The target is a DUF3343 domain-containing protein.

Target sequence: MNEYVIVFSSSFYTAAYARDRLLQAGINTNLMKTPAQLFGSCGYGITLITNEEGLERIKATLRQNQINWRAIFRLENERGILRYQAV

Starting binder: MSAEDEVMEAVAGLVSPSERRPAAGFINLLRRFIRRAGVGRTAEEVLRRLYRELSDPGSEVYKEVPERNRRLYRMVVEELIDRVRARQ

Co-folded model of the target and the binder:
Amino acid sequence: MNEYVIVFSSSFYTAAYARDRLLQAGINTNLMKTPAQLFGSCGYGITLITNEEGLERIKATLRQNQINWRAIFRLENERGILRYQAV
Amino acid sequence: MSAEDEVMEAVAGLVSPSERRPAAGFINLLRRFIRRAGVGRTAEEVLRRLYRELSDPGSEVYKEVPERNRRLYRMVVEELIDRVRARQ
């Protein structure tokens, strides 16, 4: 189980749309702002805790709904230091 | 600045030009609603009315909007309200 952040473009609407369509597929996520300090550029994304199989379900659902994402990050804890690592 | 102008300026911050297609239904609804219900109201007042209609099964807006989009549209209207309030 890992925390993932899926980053979309700068558009709030796209992230909201993605969250809504995932919820319709039974996948609960949280909408969030994605500050450039952590994710490379300002924008909007969704976050959840899941496993690798759950992440593949999310990707499949997003593709089925023709939703493109910019990047996916995993939260890493390295000796008490938290950072988001692009995956 | 009219309520329509103020709301549509806030919308420009939510939807990039390259992503207009998925948002077209929302944008069209919003324009029609503002023109119908926005006369004599502030941007915040008209958006709160839209939110109420999106939540009321008896309203024309609720009936017009497909069920699968009602929650999405309410969430986007909430964000618009927040942005309009932040400019006051």

All structures and binding effects described here are computed, and confirming them would take experiments.

## Arg31 and Ala86

Per the model, swapping the binder's Arg31 to Leu and Ala86 to Glu probably leaves recognition of the target intact. Neither position makes steady contact with the target before or after. The starting design remains the current lead.

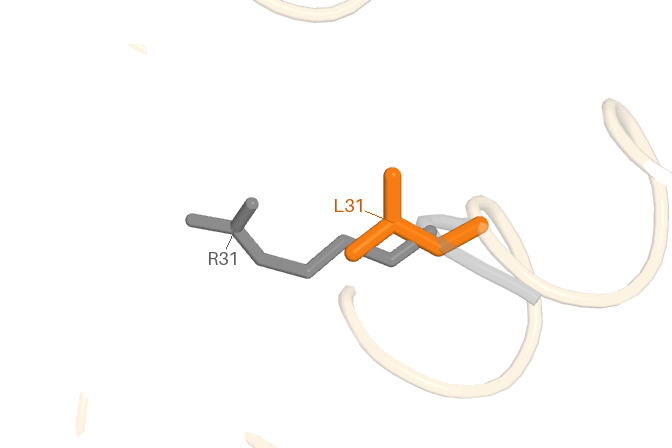
Arg31 to Leu, with the old side chain gray and the new one orange; target residues, blue in these close-ups, are too distant to appear. Dashes in these pictures mark polar contacts in a single prediction; the discussion ignores those that don't recur across predictions.

## Val76 and Arg83

What is modeled here is Val76 to Ile with Arg83 to Glu, and the pair appears to impair binding. Ile76 rests against the target's Tyr13 as valine does, while Glu83 loses arginine's hydrogen bond to target Tyr44. Either swap could be responsible.

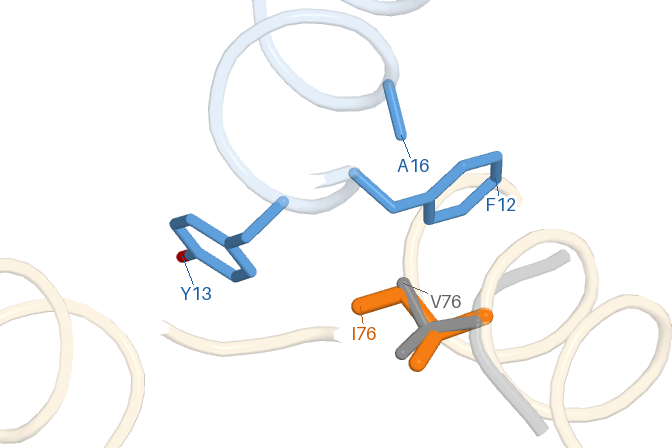
Val76 to Ile beside target Phe12, Tyr13 and Ala16.

## Arg68 and Arg83

For Arg68 to Lys with Arg83 to Asn, predicted binding holds. Position 68 hydrogen-bonds to the target's Arg21 and Gln24 through its backbone, which lysine preserves. Asn83 gives up the bond to target Tyr44, suggesting that this contact is dispensable. Neither swap is kept.

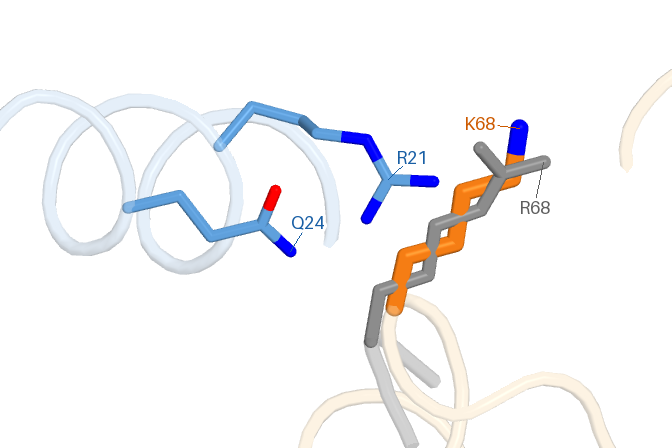
Arg68 to Lys beside target Arg21 and Gln24.

## Arg68 and Leu72

Under Arg68 to Glu and Leu72 to Gly, computed affinity moves sharply downward, and the model cannot place the binder reliably. Leu72 ordinarily lies against the target's Ala16, Tyr17 and Asp20. Glycine removes that packing and tends to loosen helices, a plausible cause, although the charge reversal at 68 may contribute.

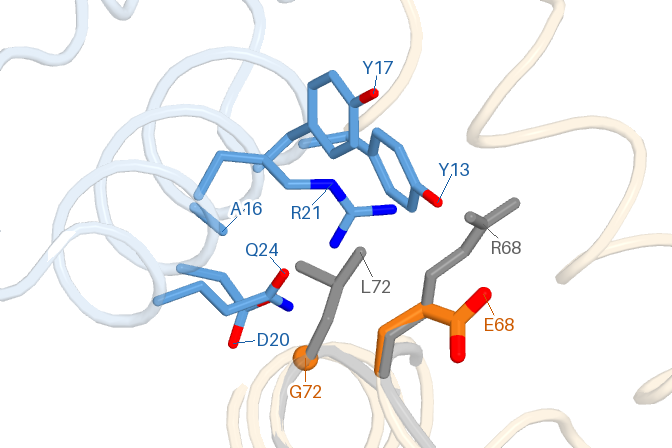
Arg68 to Glu and Leu72 to Gly, laid onto the earlier pose, near target Ala16, Tyr17, Asp20, Arg21 and Gln24.

## Met75

Taken alone, the Met75 to Leu variant may well bind as tightly as the current lead in the model. Leucine retains the contact with the target's Ala16 and also reaches its Leu31. The added nonpolar contact brings no evident benefit, so methionine stays.

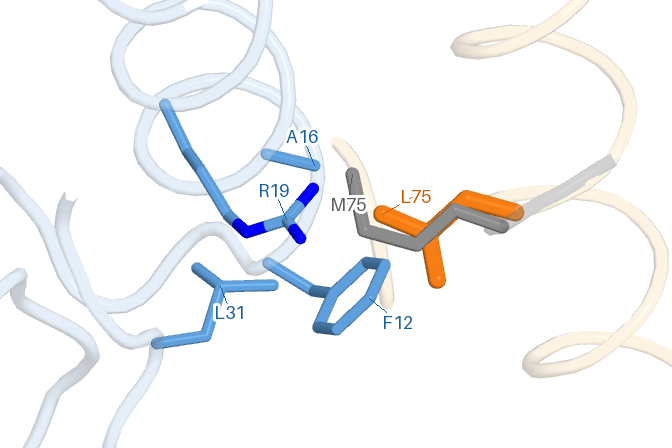
Met75 to Leu beside target Ala16 and Leu31.

## Leu14 and Arg83

Per the model, Leu14 to Lys with Arg83 to Asn probably impairs recognition severely. Lys14 still touches the target's Phe12 and bonds to its Tyr44, but loses backbone bonds to Ser11 and Tyr13 and brings positive charge near target Lys33. Since Asn83 is tolerated in an earlier pairing, lysine is the likelier cause.

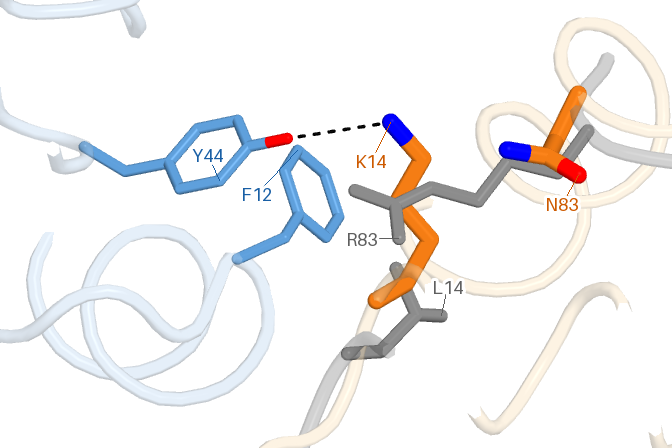
Leu14 to Lys and Arg83 to Asn near target Phe12 and Tyr44.

## Arg71 and Arg83

The next variant carries Arg71 to Asn and Arg83 to Trp, and appears to weaken modeled binding. Arg71 forms a salt bridge and a hydrogen bond with the target's Asp20 and lies against its Leu23; the short, neutral asparagine only grazes Asp20. Trp83 finds no steady partner, and the two effects cannot be separated.

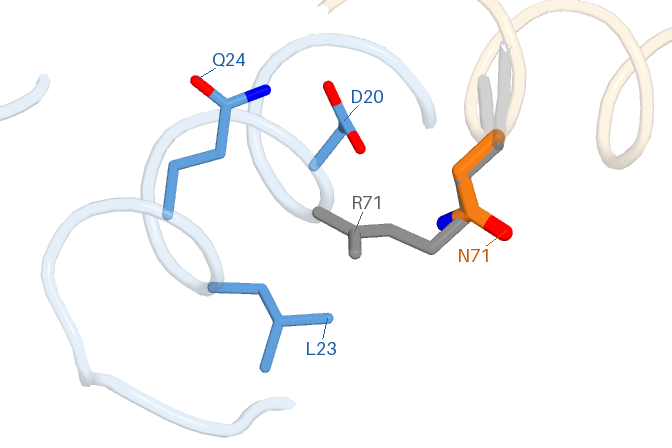
Arg71 to Asn beside target Asp20, Leu23 and Gln24.

## Leu14 and Arg68

With Leu14 to Met and Arg68 to Lys, predicted binding improves. Both positions keep their contacts, and binder Met75 now reaches the target's Arg19. Flexible, nonpolar methionine may settle better against target Phe12, though the contacts offer no clear explanation. This variant becomes the current lead.

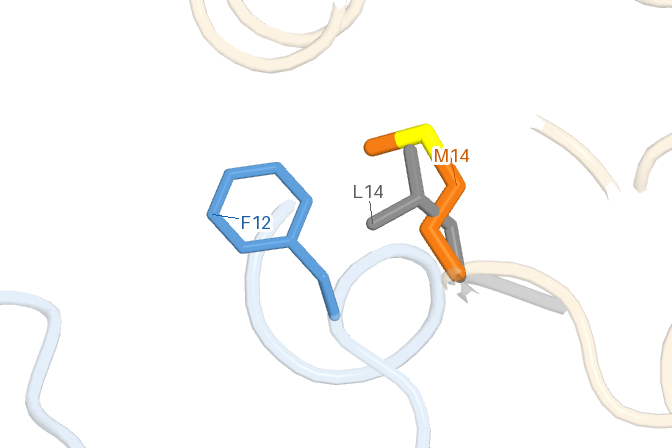
Leu14 to Met beside target Phe12.

## Tyr73

Under Tyr73 to Leu, predicted affinity falls steeply. The tyrosine only brushes the target's Tyr13, yet its replacement costs binder Arg71 a hydrogen bond to target Asp20, and binder Met75 its contact with target Arg19. The ring may support the binder's own fold, keeping this helix in position.

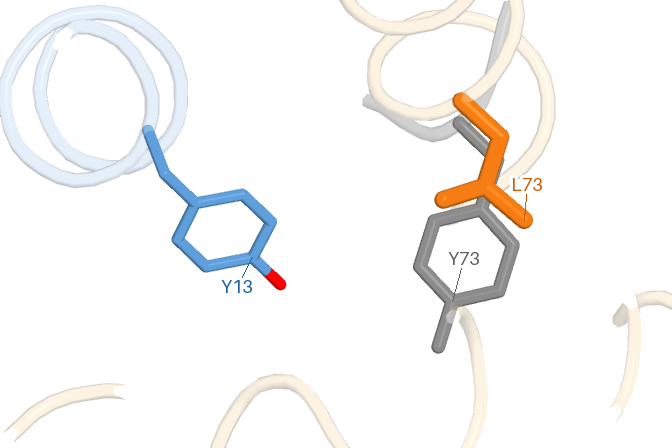
Tyr73 to Leu near target Tyr13.

## Val76

The Val76 to Leu variant may well bind more tightly than the current lead, by the model's estimate. Valine touches only the target's Tyr13, whereas the longer leucine also reaches Phe12, plausibly filling the space beside both rings. Binder Glu19 and Pro22 gain contacts with Tyr13, although hydrogen bonds to target Ser9 and Ser11 are lost. Leu76 joins the current lead.

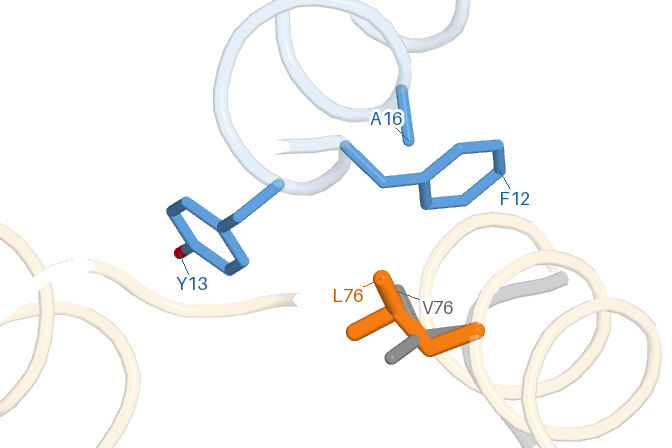
Val76 to Leu beside target Phe12, Tyr13 and Ala16.

## Glu79

Per the model, Glu79 to Met probably impairs recognition greatly. Methionine keeps the contact with the target's Phe12 and adds its Leu31, but backbone bonds from binder Met14 to target Tyr13 and binder Lys68 to target Gln24 disappear. The local gain may come at the expense of fit elsewhere.

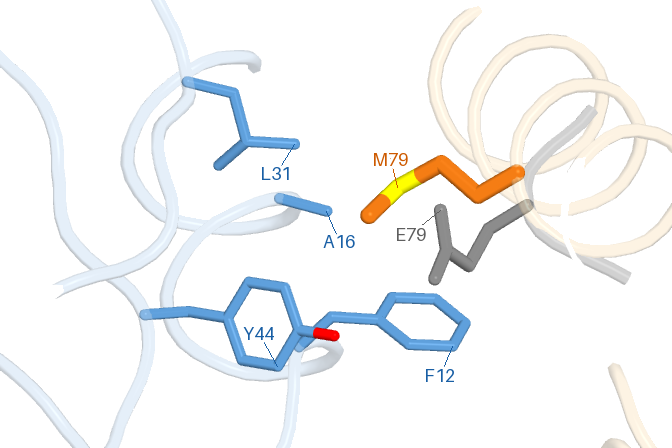
Glu79 to Met beside target Phe12 and Leu31.

## Met14 and Lys68

Modeled together, Met14 to Phe and Lys68 to Ala appear to impair binding. Phe14 touches the target's Phe12 but loses the backbone bond to it, perhaps because the ring is too bulky. Ala68 keeps its backbone bonds and removes a like charge near target Arg21, making position 14 the stronger suspect, though not a proven one.

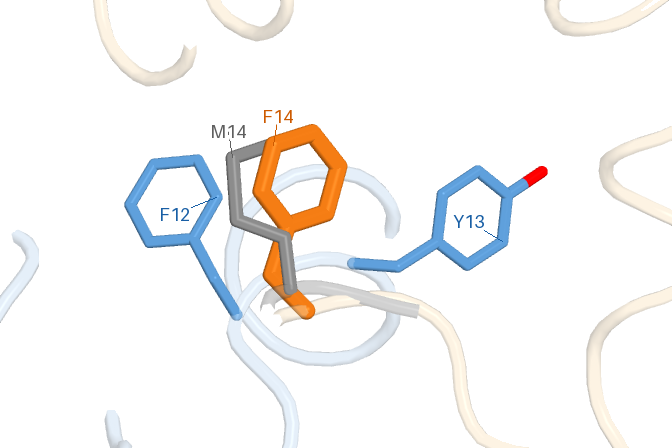
Met14 to Phe beside target Phe12 and Tyr13.

## Lys68

When Lys68 to Arg is tested, predicted binding holds. Both residues make the same backbone bonds to the target's Arg21 and Gln24. This reversal suggests that Met14 supplies the earlier paired gain. Lysine stays in the current lead.

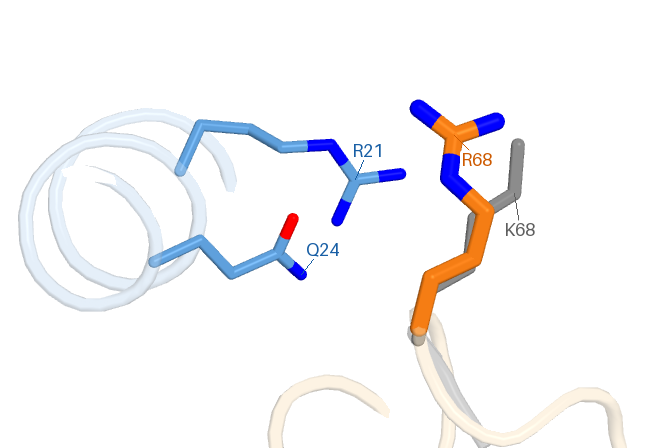
Lys68 to Arg beside target Arg21 and Gln24.

## Leu72

Under Leu72 to Met, computed affinity moves downward. Methionine adds the target's Tyr13 to leucine's partners, but binder Lys68 and Asn69 lose hydrogen bonds to target Gln24 and Arg21, respectively. Leucine's compact, branched shape may seat this end of the helix better.

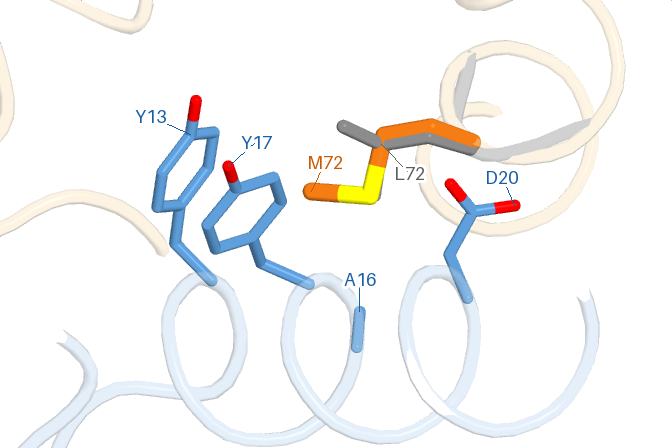
Leu72 to Met among target Tyr13, Ala16, Tyr17 and Asp20.

## Glu19 and Ala23

The variant combining Glu19 to Met and Ala23 to Asp is predicted to bind far less tightly than the current lead. Methionine cannot replace glutamate's hydrogen bonds to the target's Ser11 and Thr14, while aspartate sets a charge where alanine meets target Tyr13. The binder shifts on the target, and either swap could be to blame.

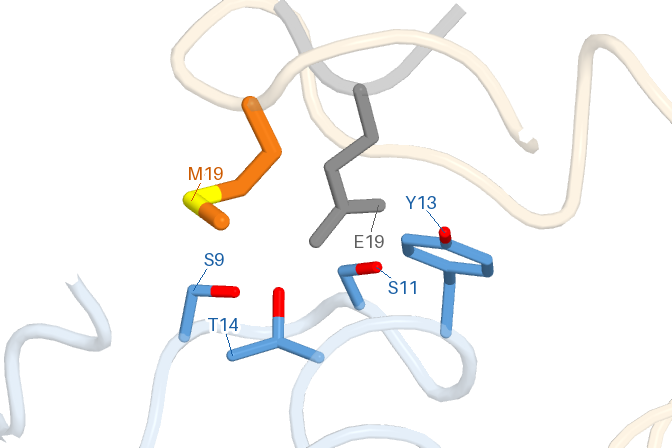
Glu19 to Met near target Ser11, Tyr13 and Thr14.

## Arg71

Per the model, Arg71 to Glu probably impairs recognition. The salt bridge to the target's Asp20 and the contact with its Leu23 both vanish. Glutamate scarcely reaches Asp20, as might be expected of one acid facing another.

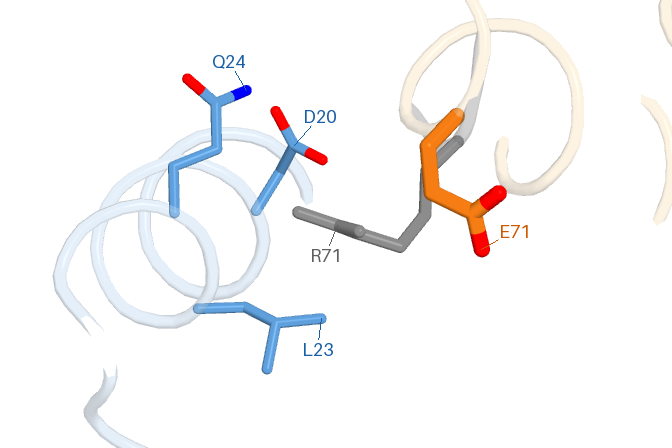
Arg71 to Glu beside target Asp20 and Leu23.

## Ala23

What is modeled in this case is Ala23 to Leu, and it appears to weaken binding. Leucine still meets the target's Tyr13, but neighboring binder Pro22 loses its backbone bond to that residue, and binder Lys68 its bond to target Arg21. There seems to be room for only a small side chain.

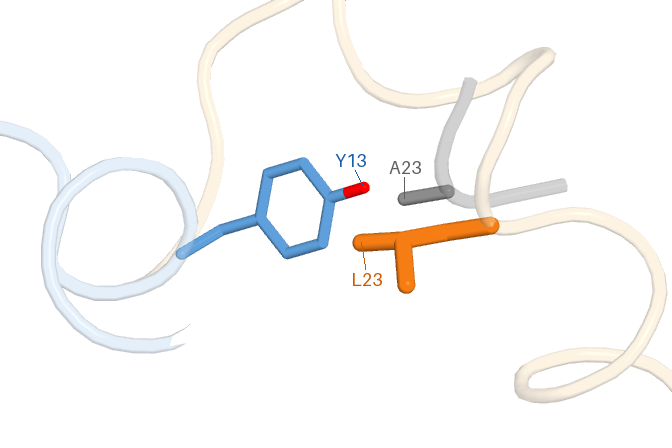
Ala23 to Leu beside target Tyr13.

## Arg71 and Met75

For Arg71 to Lys with Met75 to Tyr, predicted binding is about unchanged. Lysine stays positive but loses the salt bridge to the target's Asp20, while Tyr75 trades target Leu31 for Phe12, and bonds to target Ser9 and Ser11 return. These gains may offset the loss, or nearby positive charge may suffice. Neither swap is adopted.

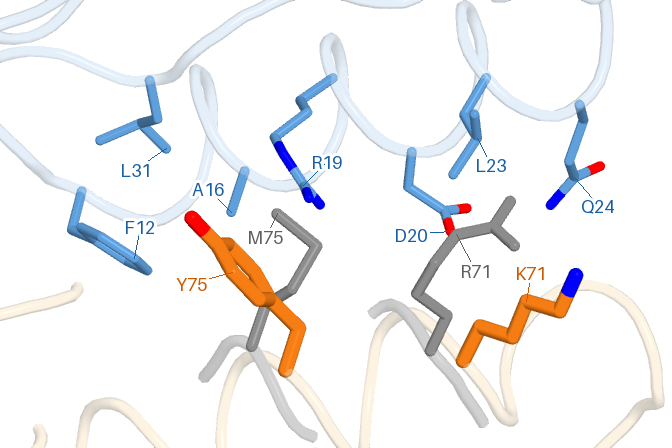
Met75 to Tyr and Arg71 to Lys near target Phe12, Ala16, Arg19 and Asp20.

## Glu19 and Glu79

Under Glu19 to Asp and Glu79 to Ala, predicted affinity declines. Asp19 retains the bonds to the target's Ser11 and Thr14, and Ala79 still touches its Phe12, though binder Met75 parts from target Arg19. The contacts do little to explain the decline or assign it to either swap.

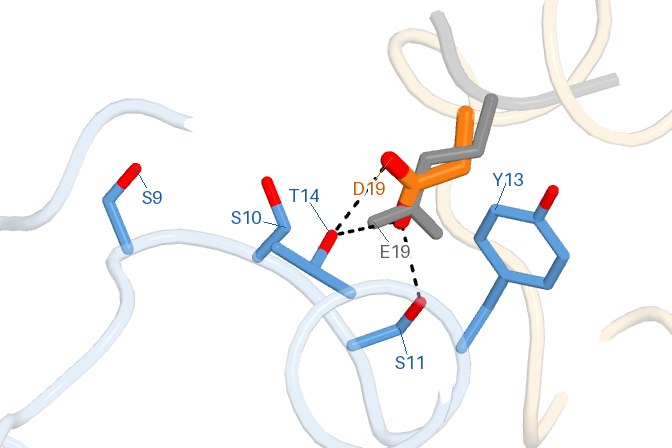
Glu19 to Asp beside target Ser11, Tyr13 and Thr14.

## What the target asks of a binder

The best design carries Leu14 to Met, Arg68 to Lys and Val76 to Leu. It is predicted to bind better than the starting design, with a confidently modeled interface.

Final binder: MSAEDEVMEAVAGMVSPSERRPAAGFINLLRRFIRRAGVGRTAEEVLRRLYRELSDPGSEVYKEVPEKNRRLYRMLVEELIDRVRARQ

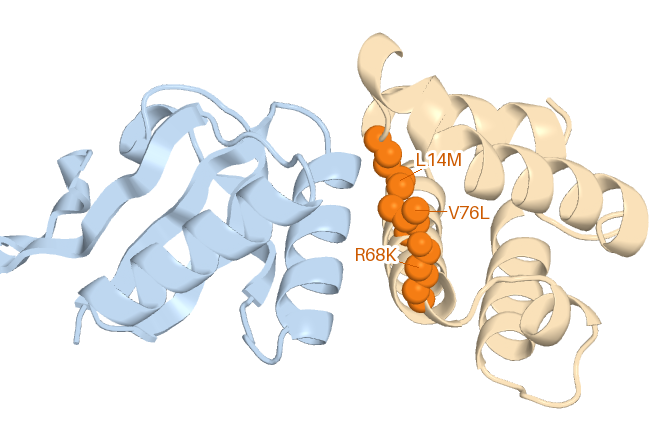
The final complex, with the target pale blue, the binder pale orange and the swapped side chains as orange spheres.

The predictions favor closely fitted nonpolar side chains around the target's Phe12 and Tyr13: methionine at binder position 14, whose backbone bonds to both, leucine at 76 and a small alanine at 23. Binder Leu72 suits the adjoining helical face at Ala16 and Tyr17. Among polar contacts, they favor glutamate at binder position 19 for the target's Ser11 and Thr14, and a positive residue at 71 facing its Asp20. Binder Tyr73 and Glu79 are best retained, whereas 68 accepts lysine or arginine, and 75 and 83 allow some variation.

The changes to avoid are added bulk at binder position 23, an acid at 71 and, less certainly, lysine or phenylalanine at 14 and glycine at 72. Extra contacts are no guarantee either: methionine at 72 or 79 touches more of the target but loses hydrogen bonds elsewhere, and predicted binding suffers.